Scientist: This site on TsaE, a tRNA threonylcarbamoyladenosine biosynthesis protein from Nocardiaceae, mixes greasy side chains and exposed backbone with acids and arginines. How can a minibinder cover the nonpolar parts while satisfying the polar ones?

Target: MTDHRMLTTVDDTEALGRELAGQLQAGDLVILDGPLGAGKTALTRGIAAGLGVEGRVSSPTFIIARQHRAGAHPGAVALVHVDAYRLGGDLDELDALDLDTDLDHAVVVVEWGLGVVEHLADRHLRVQLRREPESDVRTAEWEWIAAN

Starting binder: SEVEAAREIRRALEEDLAIIEEQRARGNAKEASFSWAAFLRSLEERLPALVGRVRELMERAGVTRENADPEKLVRIMQEVEREVQ

A model of the two together, with the target as the first chain:
């Protein structure tokens, strides 16, 4: 079953991220797909906030992976944020990040990870973001995908 | 233009540097992963005529693939900007 949401503002995108975080725990893989400007980093900020991580989430250009420690409150979960856009499908550099080790203790969110990182987990949350033509409105569709 | 592309790359490096510095201030043992391949690919795509000059400036400054980071590369790109202005 694929869920759907219309996202009128960036705040709506971040709010969805906080909502999705309620379904996440250490060991979960999230794959964000969608074109540039569709809101992937804003969604990641929402997820990070919902997990209770420390630090600012931003869209770096040449940093491809960043760890955010769990905050001090009970139930906080660490986040590893990966942006694979500029890797251009370089599997060796992606493998060097050692993401399967990170899944032992964190939620891993991969922007541009579709077709690249699914093997890292038995299931993942796939989120597809789209930008509506001639509108600032975004849409999100998400679904848990089992490896087999 | 080349001037604008060089500025955009320098500003991207400055943002990455700020992220790295924030991680260090928090005592994070695992630093953000800077990608040399991503930087080089961006240079080749956006500033193909200047890749050789960037490499030359890096060599003069003792910047290698192994020790490159946003702080060092910001300085390299600042010099490139001055040369193309």
């Amino acid at each position: 079953m694929t869920d759907h949401r219309m996202l009128t503002t960036v705040d709506d995108t971040e709010a969805l991220g906080r909502e999705l975080a309620g379904q996440l725990q250490a060991g979960d893989l999230v794959i964000l797909d969608g074109p540039l400007g569709a809101g992937k980093t804003a969604l990641t900020r929402g997820i990070a906030a919902g997990l209770g991580v420390e630090g600012r989430v931003s869209s770096p250009t040449f940093i491809i992976a960043r760890q955010h420690r769990a905050g001090a409150h009970p139930g906080a979960v660490a986040l590893v944020h990966v942006d694979a856009y500029r890797l251009g499908g370089d599997l060796d550099e992606l493998d060097a990040l050692d993401l399967d080790t990170d899944l032992d203790h964190a939620v891993v969110v991969v922007e541009w990870g579709l077709g690249v990182v699914e093997h890292l987990a038995d299931r993942h949350l796939r989120v597809q973001l789209r930008r509506e033509p001639e509108s600032d409105v975004r849409t999100a569709e998400w679904e848990w995908i089992a490896a087999n | 233009s080349e001037v604008e592309a060089a500025r955009e790359i320098r500003r991207a490096l400055e943002e990455d540097l700020a992220i790295i510095e924030e991680q260090r201030a928090r005592g994070n043992a695992k630093e953000a992963s800077f990608s040399w391949a991503a930087f080089l690919r961006s240079l080749e795509e956006r500033l193909p005529a200047l890749v050789g000059r960037v490499r030359e400036l890096m060599e003069r400054a003792g910047v290698t693939r192994e020790n490159a980071d946003p702080e060092k590369l910001v300085r390299i790109m600042q010099e490139v900007e001055r040369e193309v202005q």

Colleague: We can follow mutations, each made on the best design so far, the parent. Every structure and outcome here is a model's prediction, not a laboratory measurement.

Scientist: Take N28Q, A32R and F39H. Binder N28 rests on target R69, A32 on target I63 and R66, and F39 on target F62.

Colleague: The design ranks lower and has no reliable pose. Crowding at position 32 or lost nonpolar contact at 39 could be responsible.

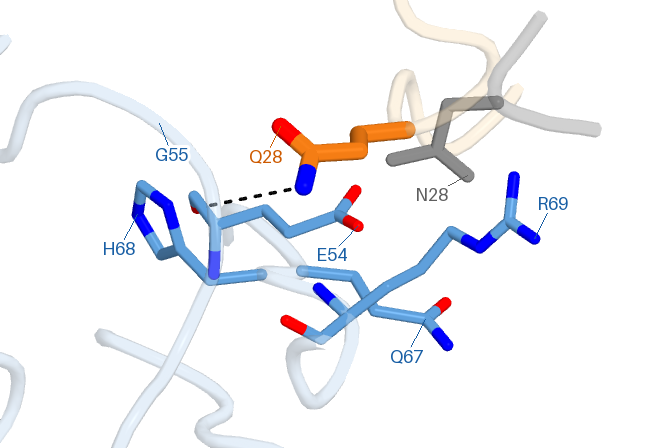
N28Q near target Q67 and R69, with the old side chain gray, the new one orange and target residues blue. Each close-up shows one of several predicted models, with close polar atoms joined by dashes; a bond that most other predictions lack is treated as absent in the text.

Scientist: What about D16E, I19K and N28H? In the binder's first helix, D16 hydrogen-bonds to the backbone of target T61 and F62, and I19 lies against target P60, I63 and R66.

Colleague: Predicted binding is greatly reduced, with no dependable placement. A longer acid may overshoot the backbone, and lysine may be repelled by target R66.

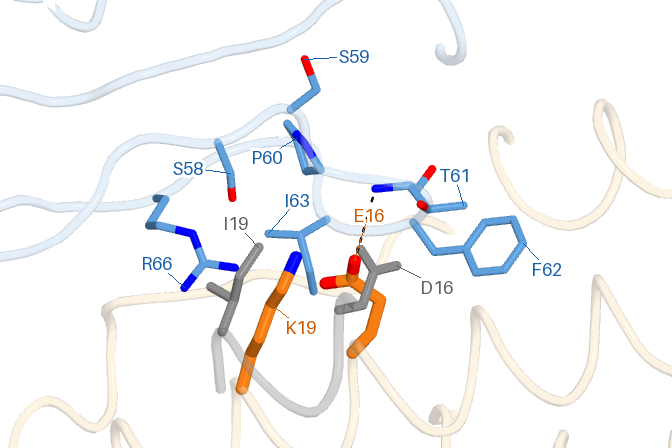
D16E and I19K beside target P60 through I63 and R66.

Scientist: K30R alters a binder loop lysine that touches target Q67 and pairs with target D102.

Colleague: It is predicted to be harmless. Arginine gives up the Q67 contact but keeps the salt bridge, so the charge may be what matters.

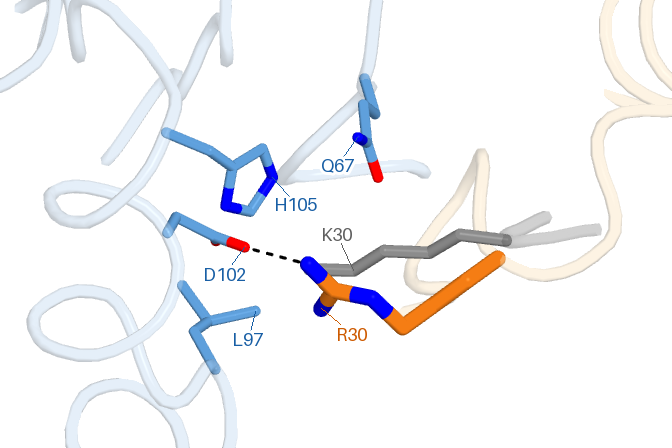
K30R with target Q67 and D102.

Scientist: And N28Q, A32W and F34P, where binder A32 sits on target I63 and R66, and F34 on target F62?

Colleague: Together they are predicted to be damaging, and the pose is uncertain. Tryptophan may not fit, or proline may distort the loop.

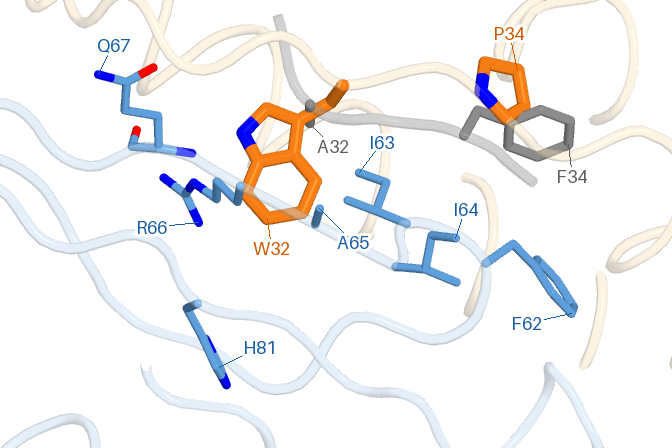
A32W and F34P near target F62, I63 and R66, laid onto the parent's pose.

Scientist: S35H replaces a binder serine that pairs backbones with target F62, touches target I64 and hydrogen-bonds to target E93.

Colleague: Predicted affinity decreases sharply, and no convincing pose remains. The space probably suits a small hydroxyl better than a ring.

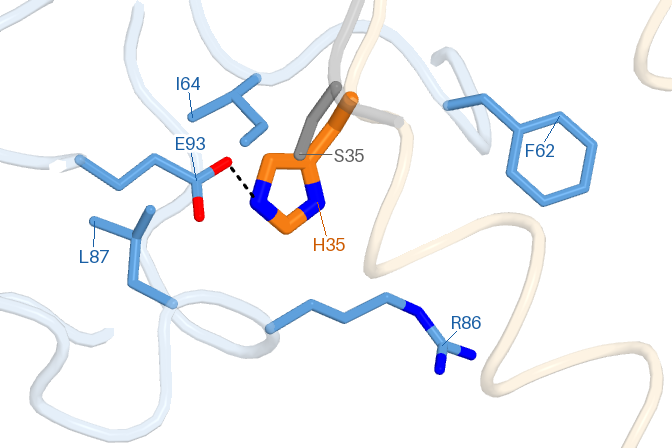
S35H among target F62, I64 and E93.

Scientist: How about E2D, A37S and R75E? Binder A37, in the second helix, grazes target E93; the others make no lasting contact.

Colleague: This ranks higher and becomes the parent. S37 hydrogen-bonds to target D90 and E93, and binder R65 gains a salt bridge to D90. The hydroxyl is a plausible cause, though it isn't tested alone.

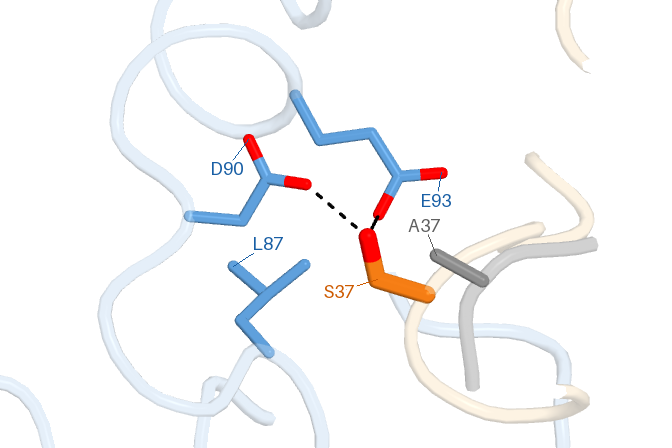
A37S beside target D90 and E93.

Scientist: I19E puts an acid where the binder's isoleucine spans target P60, I63 and R66.

Colleague: It is predicted to be very harmful. Glutamate loses P60 and forms no salt bridge with R66, while binder D16 loses hydrogen bonds to the target backbone. This patch seems to need nonpolar cover.

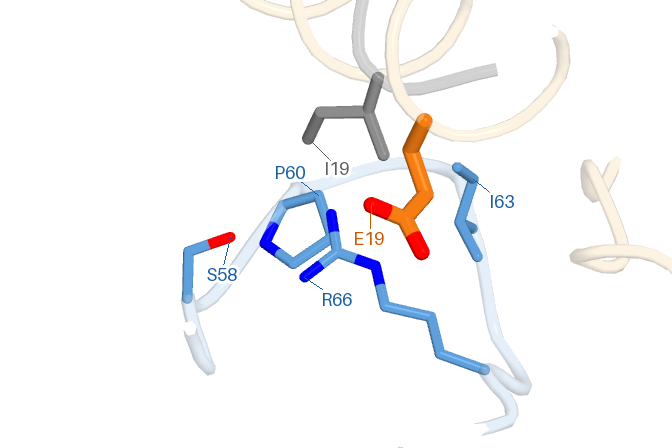
I19E facing target P60, I63 and R66.

Scientist: And L13I, where the binder's leucine meets target F62?

Colleague: Predicted binding is unchanged. Isoleucine also reaches the ring, so either shape apparently serves.

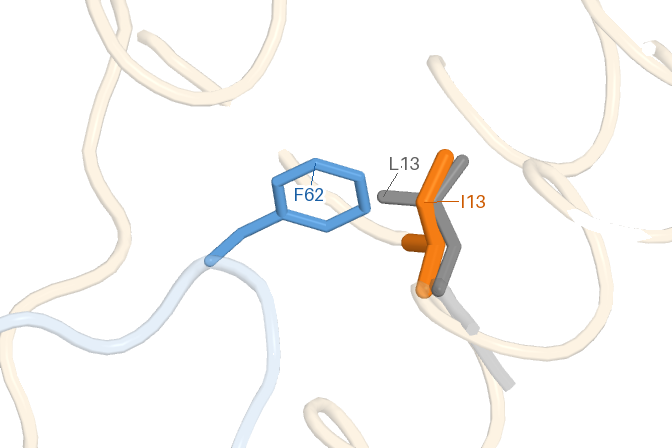
L13I against target F62.

Scientist: Consider I20V, S33L and A38Y. Binder I20 touches target I63, S33 pairs backbones with target I64 and A65, and A38 meets target F62 and R86.

Colleague: The design ranks lower. L33 adds target L97 and Y38 adds target T61, but V20 hardly reaches I63, a loss that may outweigh those gains.

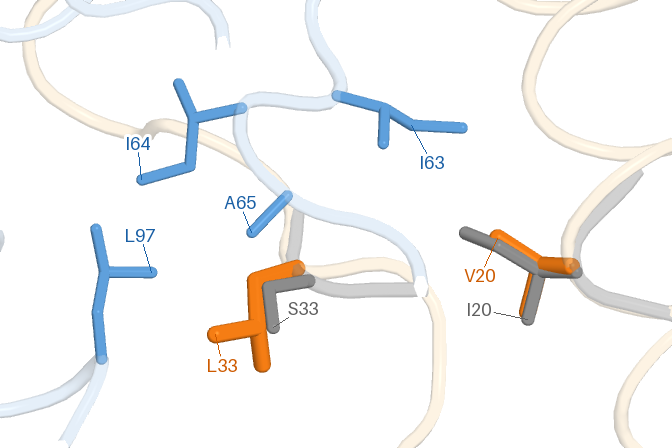
S33L and I20V near target I63, I64, A65 and L97.

Scientist: What of D16V, R41E and R65K? Binder D16 holds the backbone of target T61 through I63, R41 touches target G88, and R65 pairs with target D90.

Colleague: Predicted affinity decreases. K65 keeps the salt bridge, but E41 only brushes target R86, and valine cannot make aspartate's hydrogen bonds. Binder I19 and I20 also lose target I63, suggesting the helix has slipped.

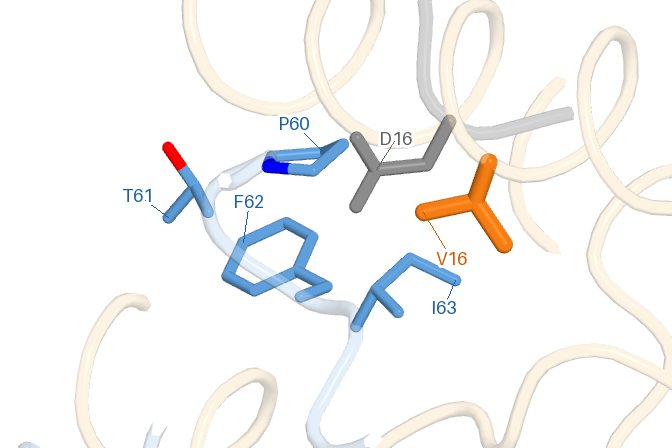
D16V beside target P60 through I63.

Scientist: Then E22L, R26A and S42E? Binder E22 has no stable contact, R26 skims target R69, and S42 touches target F62.

Colleague: They are predicted to be tolerated, without gain, so the parent stays. E42 keeps F62 and pairs with target R86, but the cost of shedding water may cancel that benefit.

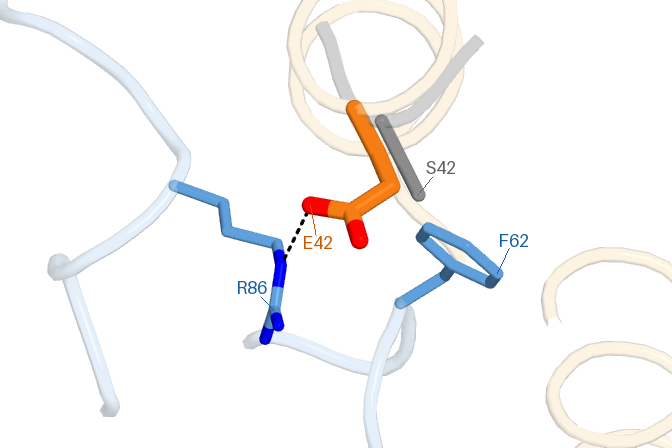
S42E with target F62 and R86.

Scientist: Take I9W, D16M and W36R. Binder I9 grazes target F62, D16 bonds to the target's loop, and the W36 backbone bonds to target E93.

Colleague: This ranks far lower, without a trustworthy pose. Methionine cannot replace aspartate's hydrogen bonds, though either other mutation could contribute.

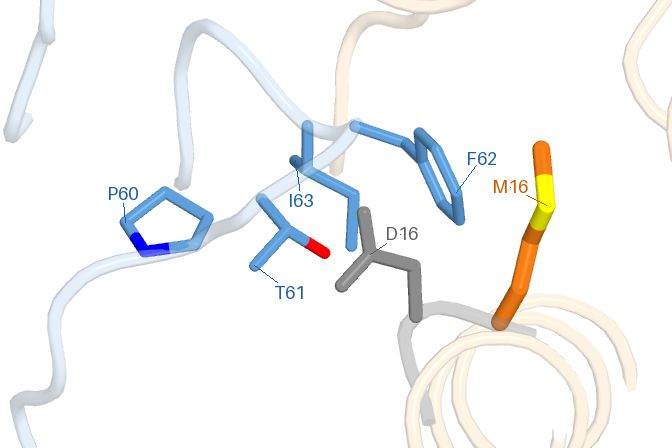
D16M near target P60 through I63.

Scientist: What about D16N, I19Y and S37N? Binder D16 and I19 share target P60 and I63, while S37 bonds to target D90 and E93.

Colleague: Predicted binding is reduced. N37 still bonds to both acids, but N16 keeps only part of the backbone bonding, Y19 loses P60, and binder S33 unpairs from the target strand. The bulky tyrosine may displace the binder.

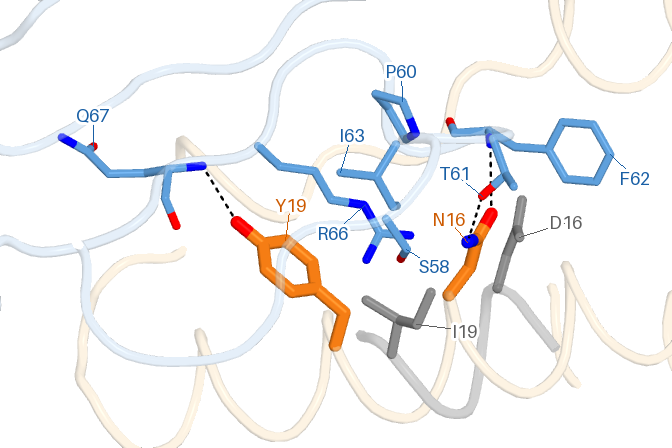
D16N and I19Y along target P60 through I63, R66 and Q67.

Scientist: S42V changes only the binder serine touching target F62.

Colleague: It is predicted to be advantageous and is carried forward. Valine contacts both F62 and target R86, probably covering them without glutamate's cost of burying a charge.

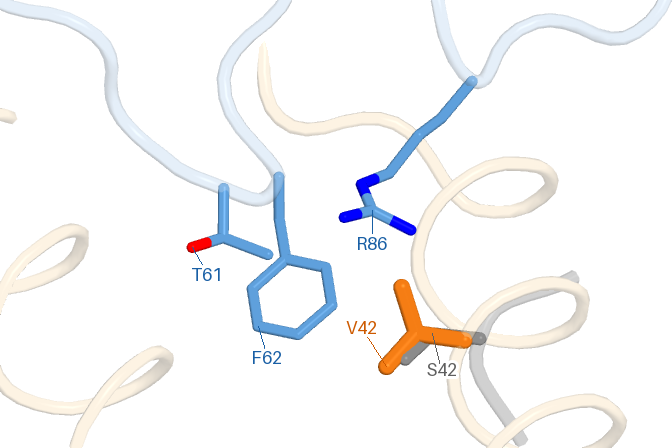
S42V with target F62 and R86.

Scientist: And I20Q, S37K and R65Q? Binder I20 leans on target I63, S37 bonds to target D90 and E93, and R65 pairs with D90.

Colleague: The set is predicted to be severely damaging. K37 pairs with D90, but the hydrogen bonds to E93 from binder positions 36 and 37 vanish, Q65 disengages, and Q20 scarcely meets I63. One new salt bridge seems unable to repay all that.

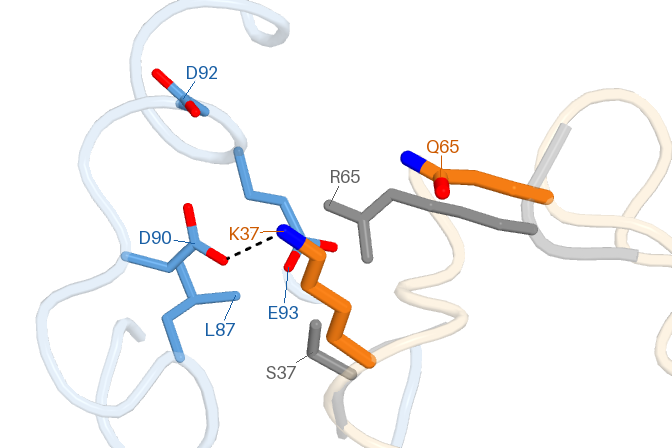
S37K and R65Q near target D90 and E93.

Scientist: How about R26Y, L40Q and M58Q? Binder R26 brushes target G55 and R69; the others have no persistent target contact.

Colleague: Predicted binding is improved, making this the parent. Y26 lies against R69 and bonds to it through its own backbone, while binder N28 and K30 gain hydrogen bonds to target Q67. Removing a positive charge near R69 may help, but the glutamines could also matter.

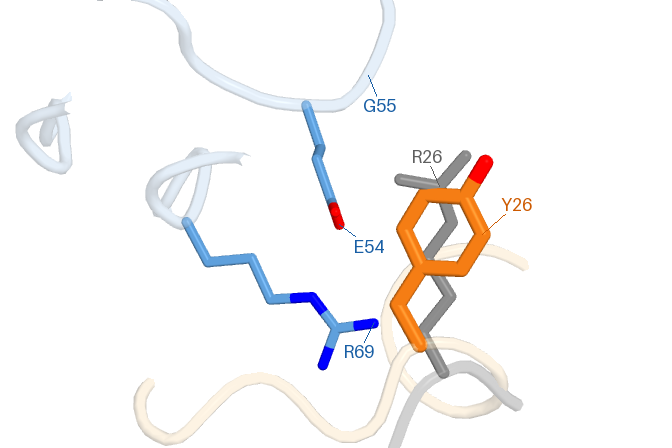
R26Y near target G55 and R69.

Scientist: Consider N28Q, S33K and R65Y. Binder N28 bonds to target Q67, S33 pairs with target I64 and A65, and R65 with target D90.

Colleague: It ranks lower. Q28 and K33 preserve those hydrogen bonds, but Y65 forfeits the salt bridge, and binder K30 loses target V80 and its bond to Q67. Either loss might explain it.

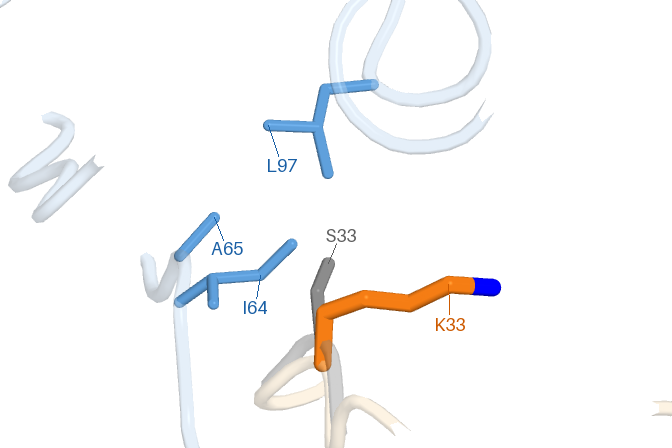
S33K beside target I64, A65 and L97.

Scientist: I19L only moves a branch on the binder residue covering target P60, I63 and R66.

Colleague: Predicted affinity decreases. Leucine misses R66, and binder D16 loses its bond to the I63 backbone. Shape appears to matter here as well as greasiness.

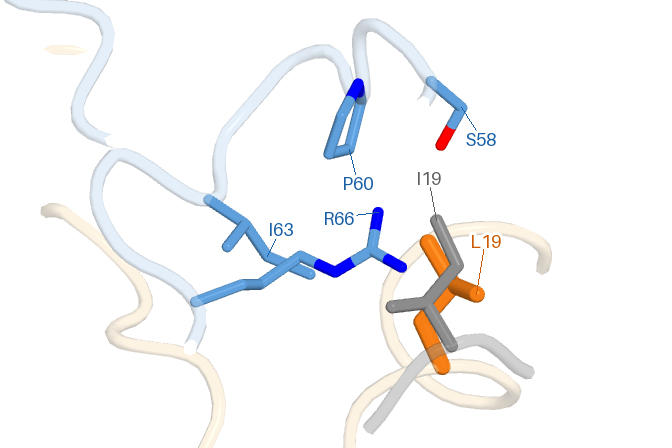
I19L facing target P60, I63 and R66.

Scientist: What of D16A, I19V and Q23W? Binder D16 and I19 cover the target's P60 loop, while Q23 touches target R66 and bonds to the backbone of target Q67.

Colleague: They are predicted to be very harmful, leaving no credible pose. Lost hydrogen bonds, a smaller side chain at 19 and added bulk at 23 could each contribute.

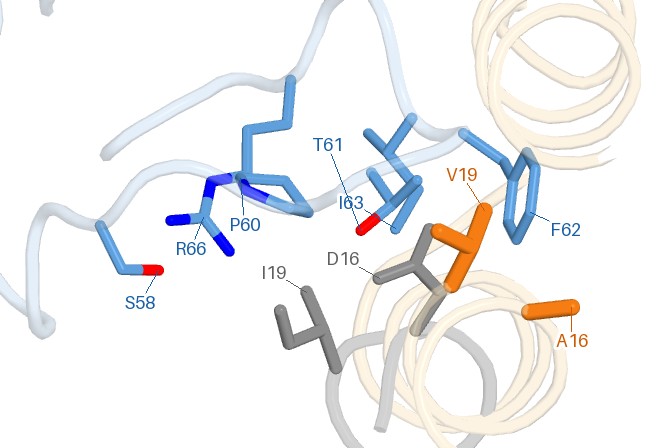
D16A and I19V near target P60 through I63 and R66, laid onto the parent's pose.

Scientist: Which design is best overall?

Colleague: The one carrying E2D, R26Y, A37S, L40Q, S42V, M58Q and R75E. It ranks far higher than the start, and its predicted interface is confident.

Final binder: SDVEAAREIRRALEEDLAIIEEQRAYGNAKEASFSWSAFQRVLEERLPALVGRVRELQERAGVTRENADPEKLVEIMQEVEREVQ

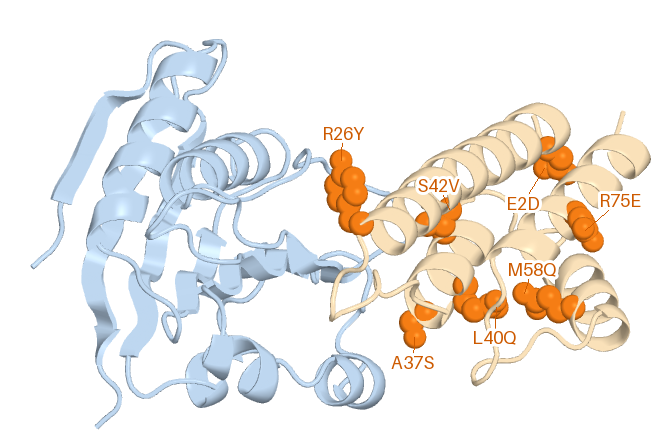
The final complex, with the target pale blue, the binder pale orange and side chains that differ from the start as orange spheres.

Scientist: So what does this target want?

Colleague: The predictions favor nonpolar cover for target F62 and I63, from binder L13, I19, I20, F34, F39 and V42. Isoleucine is preferred at 19, whereas 13 accepts leucine or isoleucine. They also favor binder D16 bonding to the target loop's backbone, and binder S33 and S35 pairing backbones with target F62, I64 and A65.

The target's acids appear best served by small hydroxyls at binder positions 35 and 37 and positive charges at 30 and 65, with tyrosine at 26 beside target R69. The predictions argue against charge at 19, a ring at 35 and, less certainly because those mutations come in groups, bulk at 32 or replacing D16 or I20.